User: The target is the protein FliT from Marinobacter: MTNDAHEALARLDERIDQLQRALEARDWTRLGELNADVRTLIDPVMDAMEQRQLAPTEVQKRLRTLEQFVQQADSKAREARDEAREALEQVGQNRKAASTYARVSGRDRS

The starting nanobody is: QVQLVESGGGLVQPGGSLRLSCAASGFTFSEHVMNWVRQPPGKGLEWVSGISSSGSFGRYADSVEGRFTIIRDNDKKMVYLQMTSLKTEDTAVYYCARYYDSGGTETLEHEGQGTQVTVSS

Modelled complex:
Amino acid sequence: MTNDAHEALARLDERIDQLQRALEARDWTRLGELNADVRTLIDPVMDAMEQRQLAPTEVQKRLRTLEQFVQQADSKAREARDEAREALEQVGQNRKAASTYARVSGRDRS
Amino acid sequence: QVQLVESGGGLVQPGGSLRLSCAASGFTFSEHVMNWVRQPPGKGLEWVSGISSSGSFGRYADSVEGRFTIIRDNDKKMVYLQMTSLKTEDTAVYYCARYYDSGGTETLEHEGQGTQVTVSS
């Protein structure tokens, strides 16, 4: 027979693992989907703790892990934005180079 | 297909220790929560312990909290149950189990033969 408080904690634990995997893969769409209802998984855990069905130290461990996750997600999101900006700048330079080459070679005049 | 193979059981005296092992194959082990369940003589299955897919969080039934430790090795596709301070009421067949999700209904199922743990003077 499973305990409802431990099942609530298990659901939160697995969501944390899913969030971490999505962040490692830089799957921003998946990460947004997973994050959308995290509060609905936290609320039953907080209720169980208030009813003394879960030790506060076990709940705190999970909340600290989520806080660390948010910091890591911020850092990786900034890195991804910087990488995309650099790539778009290179595409722009390559288009300019190709246009210059086409104009000199006369392909645009055909 | 899915295989879960338990080992490491035996006969021990009260207060003794054992480490159970479960070898998994046939599925993406690192993406699944893993569990230990047990069946005492003449009784139904009861949940003992579970571990998150990364191994970061262990969970325990009240009757084993503080005495048992669940561990996993995702590289070797193994889950373990380290048992200490064993009591006669820990006597059971122990099974490794995982959840199966069919259309939003999750069921905890074991596949293996289990491993017998007998705690006796």

Where do they meet?

Expert: The nanobody sits on a mostly helical face of FliT. With each chain numbered sequentially, not by an antibody scheme, binder Ser52, Ser53 and Ser54 in CDR2 hydrogen-bond to target Asp17, and Ser53 also to target Glu14 and Arg21. Binder Phe57 rests against target Asp13, Ile16, Arg62 and Thr65. Binder Arg59 forms a salt bridge with target Asp13 and touches target Ala10, while binder Val33 meets target Glu14.

All the complexes here are models, and every outcome is predicted from them rather than measured. Each mutant is compared with the template, meaning the best design so far.

User: What do H32N, M34L and F57W do together?

Expert: This mutant scores far below the template. Binder His32 and Met34, in CDR1, have no lasting target contact, whereas Phe57 lies in the interface. Tryptophan may be too bulky there, but the mutant has no reliable pose, and either CDR1 swap could contribute.

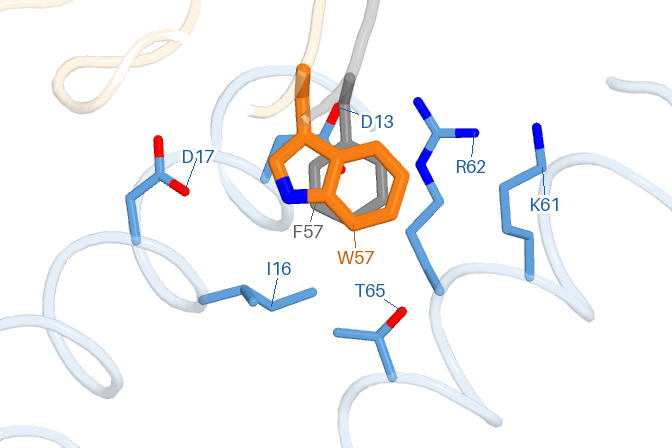
F57W, with the old side chain gray, the new one orange, and target residues including Asp13, Ile16 and Arg62 blue. Each close-up shows one of several predicted models, with close polar atoms joined by dashes; only those that persist from model to model count as bonds in the text.

User: How about F57R with R59S?

Expert: The calculation strongly disfavors the pair. It removes both the binder's aromatic ring and its charged partner for target Asp13, and could place a positive charge beside target Arg62. No dependable complex emerges to separate these explanations.

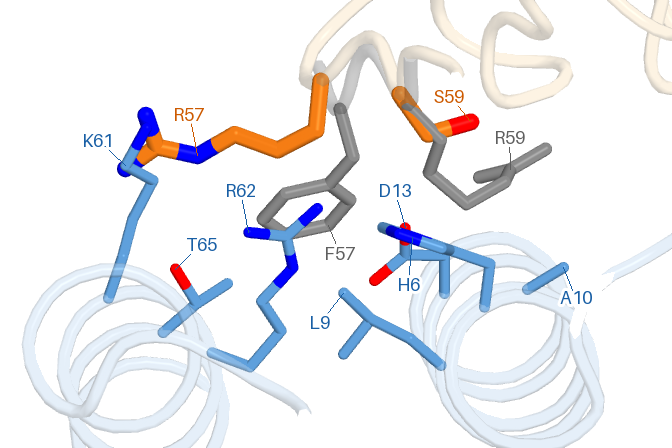
F57R and R59S laid onto the template's pose, near target Asp13, Lys61 and Arg62.

User: And G58T?

Expert: It outperforms the template in silico and is carried forward. Binder Gly58 only grazes target Arg62, while Thr58 makes a backbone hydrogen bond with it. Threonine is less flexible than glycine, so it may steady the strand between binder Phe57 and Arg59.

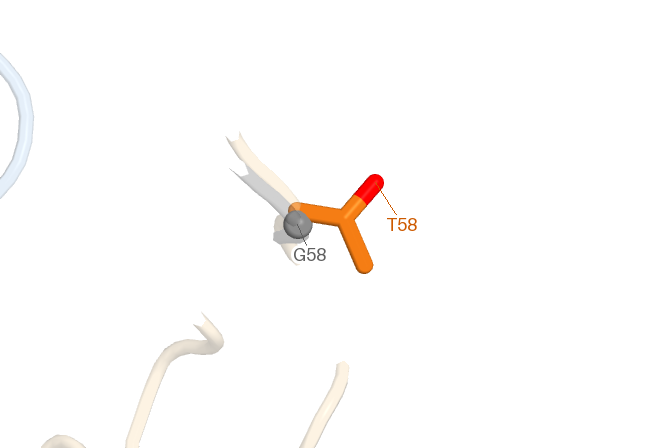
G58T, with no target residue close enough to be drawn.

User: What happens with F57H and Y99Q?

Expert: The mutant underperforms badly in silico. In the template, binder Phe57 contacts target Asp13, Ile16, Lys61, Arg62 and Thr65, while binder Tyr99 in CDR3 just brushes target Glu7. A more polar histidine may suit the ring's site poorly, though the pose is uncertain and neither swap is isolated.

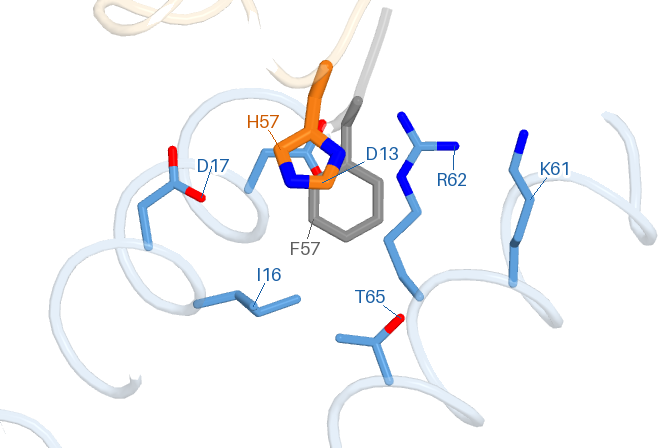
F57H among target Asp13, Ile16, Lys61, Arg62 and Thr65.

User: What about S52N, S54K and R59Q?

Expert: Together they score far below the template. Both binder serines normally hydrogen-bond to target Asp17, and longer side chains may not fit that close arrangement. Glutamine also lacks the charge for a salt bridge to target Asp13. Without a trustworthy pose, these remain inferences.

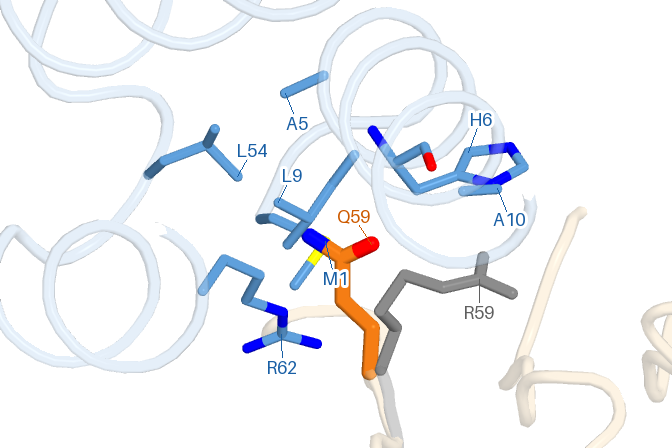
R59Q overlaid on the template's pose, near target His6, Leu9 and Ala10.

User: What does R59T do alone?

Expert: It is heavily disfavored by the calculation. Binder Arg59 stretches along target Leu9 and Ala10 and pairs with Asp13, despite the like charge of target Arg62 nearby. Threonine offers neither that reach nor that charge, which may be why the model cannot place this mutant reliably.

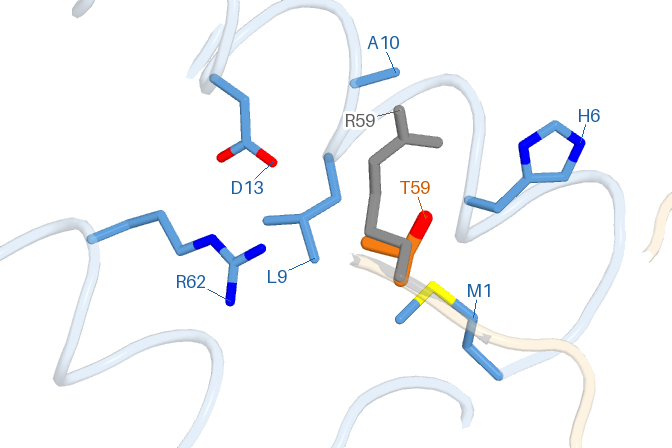
R59T laid onto the template's pose, near target Leu9, Ala10 and Asp13.

User: How does T58E fare?

Expert: It scores below the template. Binder Glu58 loses the backbone hydrogen bond to target Arg62 and hardly touches it, so the opposite charges yield no salt bridge. Binder Arg59 gains a hydrogen bond to target His6, apparently too little to compensate.

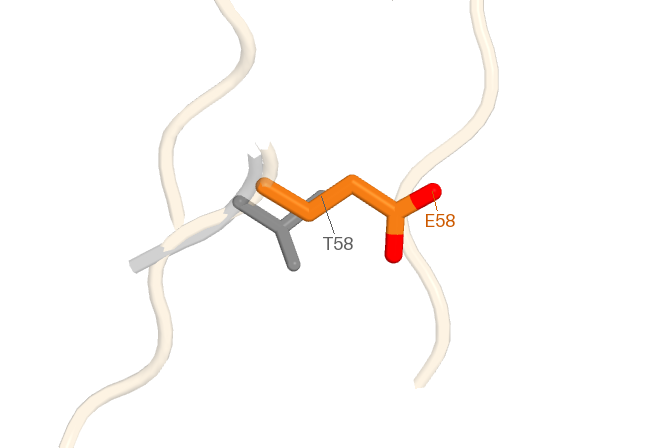
T58E, with no target residue near enough to appear.

User: What comes of S53N, F57R and R59L?

Expert: The calculation disfavors them by a wide margin. They replace the binder serine that bonds to target Glu14, Asp17 and Arg21, the ring beside target Ile16, and the salt bridge partner of target Asp13. The pose is unresolved, and no single swap can be blamed.

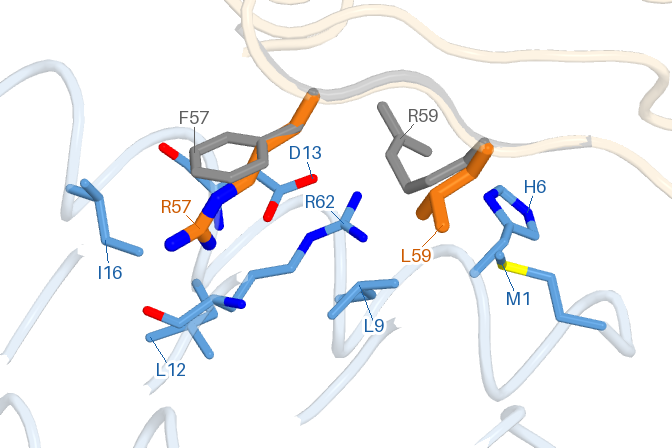
R59L and F57R overlaid on the template's pose, near target Leu9, Asp13, Ile16 and Arg62.

User: And R59Y?

Expert: It underperforms severely in silico. Tyrosine is large but neutral, so it cannot reproduce binder Arg59's salt bridge to target Asp13, and no convincing pose results. Size alone seems a poor substitute for arginine in this template.

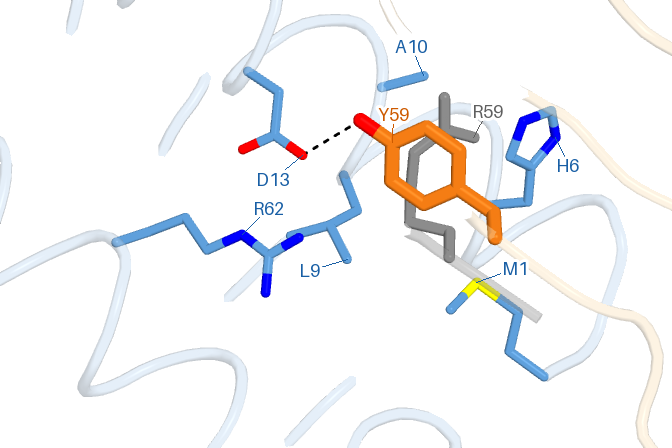
R59Y beside target Leu9, Ala10, Asp13 and Arg62.

User: What about F57L, R59T and E106L?

Expert: This mutant scores above the template and takes its place. Binder Leu57 keeps contact with target Asp13, Lys61 and Arg62, while binder Thr59 touches only target Leu9. In CDR3, where Glu106 scarcely reaches target Arg11, Leu106 lies against target Arg11 and Glu14, plausibly along their nonpolar stems.

The pose also shifts. Binder Glu31 gains a salt bridge and a backbone hydrogen bond with target Arg21, and binder His32 bonds to target Glu14. Hydrogen bonds are lost from binder Ser52 to target Asp17 and from binder Ser53 to target Glu14 and Arg21. Since R59T alone is disfavored, its companions probably compensate, but their shares are unknown.

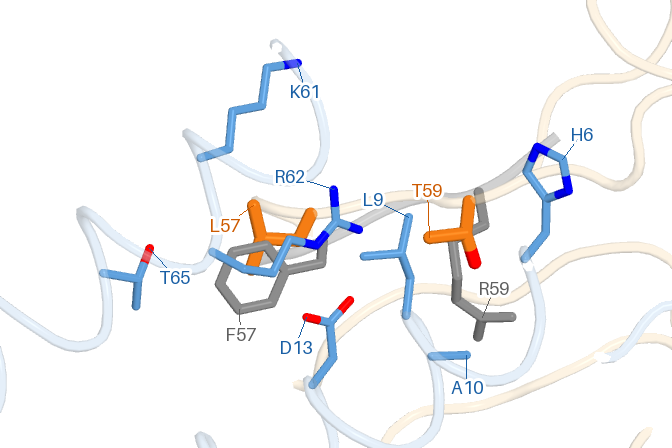
F57L and R59T near target Leu9, Asp13, Lys61 and Arg62.

User: What do V33G and T59R do from there?

Expert: The pair is computed to be favorable and becomes the template. Binder Arg59 regains target Ala10 and the Asp13 salt bridge. Binder Val33's packing against target Asp13 and Glu14, and its backbone hydrogen bond to the latter, dwindle to a glancing contact between Gly33 and that glutamate.

The pose moves again, restoring the bonds from binder Ser52 to target Asp17 and binder Ser53 to target Glu14, while binder Glu31 leaves target Arg21. The salt bridge is a plausible contributor, but neither swap is tested alone.

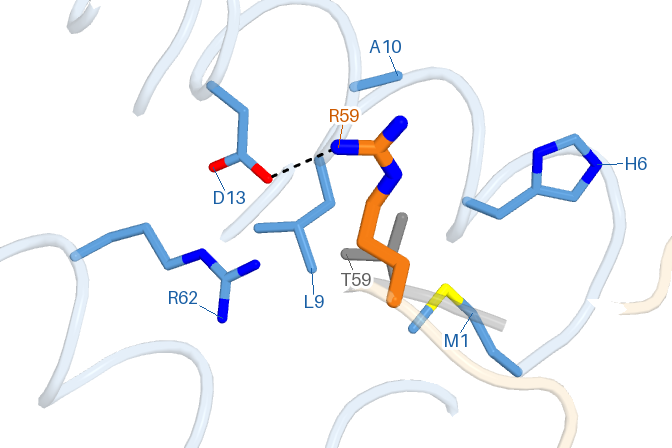
T59R beside target Leu9, Ala10, Asp13 and Arg62.

User: How do E31L, H32F and G33K fare?

Expert: They score far below the template. All three original CDR1 residues only skim target Glu14, so lost contacts do not explain the result. Added bulk might crowd the interface or distort the loop, but there is no reliable pose to check.

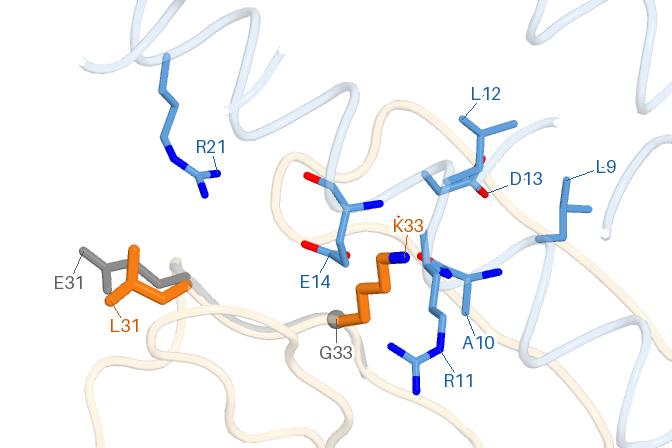
E31L and G33K laid onto the template's pose, near target Asp13, Glu14 and Arg21.

User: And Y99W?

Expert: It underperforms the template in silico. Binder Tyr99 now lies against target His6, Glu7 and Ala10 and hydrogen-bonds to that histidine. Tryptophan keeps the packing but loses the bond, suggesting that tyrosine's hydroxyl matters, even though binder Trp47 picks up its own bond to target His6.

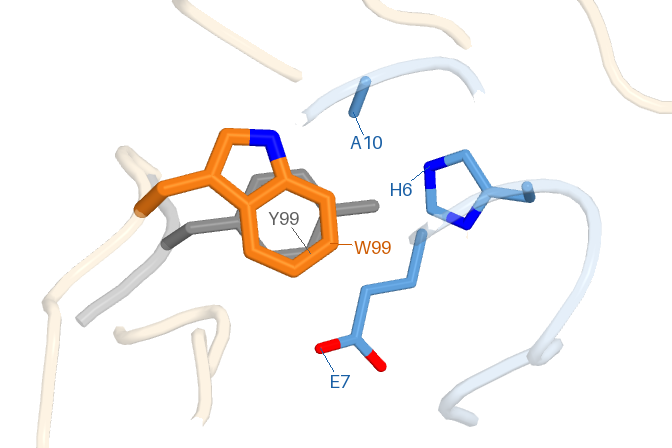
Y99W with target His6, Glu7 and Ala10.

User: What does L57A do?

Expert: It scores about level with the template, which keeps Leu57. Leucine touches target Asp13 and Ile16, and alanine only Asp13. The extra leucine contact apparently adds little.

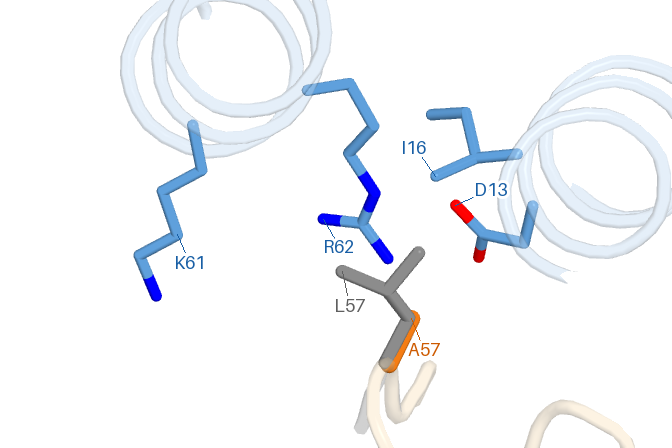
L57A near target Asp13, Ile16, Lys61 and Arg62.

User: What about L57D?

Expert: This swap is computed to be highly unfavorable. It puts a carboxylate where binder Leu57 touches target Asp13 and Ile16. Charge repulsion and the cost of shielding an acid from water are likely reasons, though the mutant's pose is undetermined.

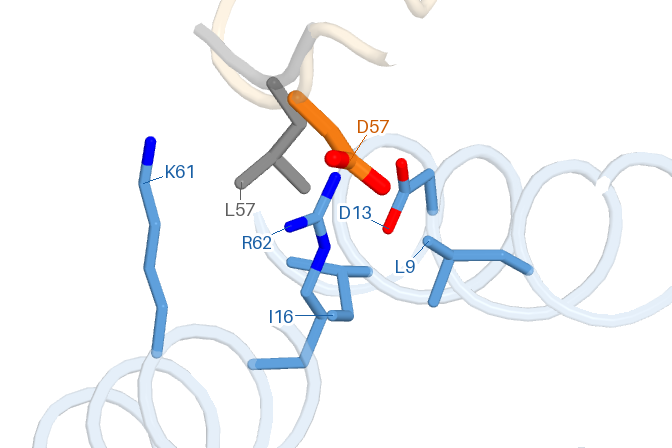
L57D overlaid on the template's pose, near target Asp13, Ile16 and Arg62.

User: And L57E with L108Y?

Expert: The mutant scores far below the template. Binder Glu57 forms salt bridges with target Lys61 and Arg62, but loses target Ile16 and sits close to the negative target Asp13. Binder Tyr108 packs and hydrogen-bonds with target His6, which Leu108 hardly reaches. These gains do not rescue it. The L57D result points toward the acid, although L108Y cannot be cleared.

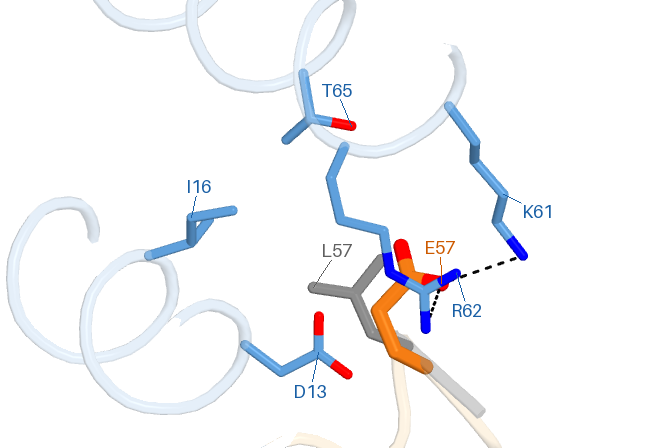
L57E among target Asp13, Ile16, Lys61, Arg62 and Thr65.

User: How does L57F fare?

Expert: The calculation favors it, and it becomes the template. Binder Phe57 keeps leucine's contacts with target Asp13 and Ile16 and adds target Arg62 and Thr65. The flat, neutral ring seems to span the two helices better, outweighing a lost hydrogen bond from binder Ser56 to target Asp17.

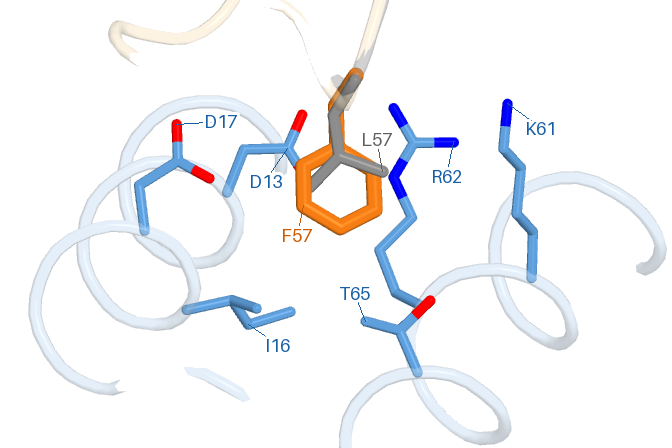
L57F among target Asp13, Ile16, Arg62 and Thr65.

User: Which design ranks highest overall?

Expert: The best is this latest template: QVQLVESGGGLVQPGGSLRLSCAASGFTFSEHGMNWVRQPPGKGLEWVSGISSSGSFTRYADSVEGRFTIIRDNDKKMVYLQMTSLKTEDTAVYYCARYYDSGGTLTLEHEGQGTQVTVSS

It differs from the start by V33G, G58T and E106L, with binder Phe57 and Arg59 back in place. It scores far above the start, and its interface is predicted with confidence.

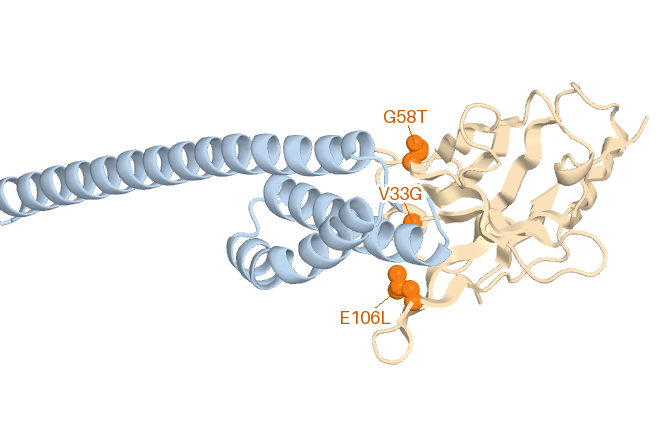
The whole final complex, target pale blue and binder pale orange, with the changes V33G, G58T and E106L as orange spheres.

User: What does this target want from a binder?

Expert: The predictions favor an interface centered on CDR2 and the adjoining strand. Small hydroxyl side chains at binder positions 52 to 54 surround target Asp17, though they are only ever swapped in combinations. Phenylalanine at binder 57 covers the patch around target Ile16, threonine at 58 supports a backbone bond to target Arg62, and arginine at 59 pairs with target Asp13. Around that core, binder Tyr99 bonds to target His6, while binder Leu106 and the Gly104 backbone engage target Arg11. Binder Leu106 and Gly33 are favored only as parts of combined swaps.

The predictions argue against acids at binder 57, glutamate at 58, tryptophan at 99, and remaking 31 to 33 together with leucine, phenylalanine and lysine. They also favor keeping Arg59, whose loss is tolerated only once, with other swaps and a shifted pose.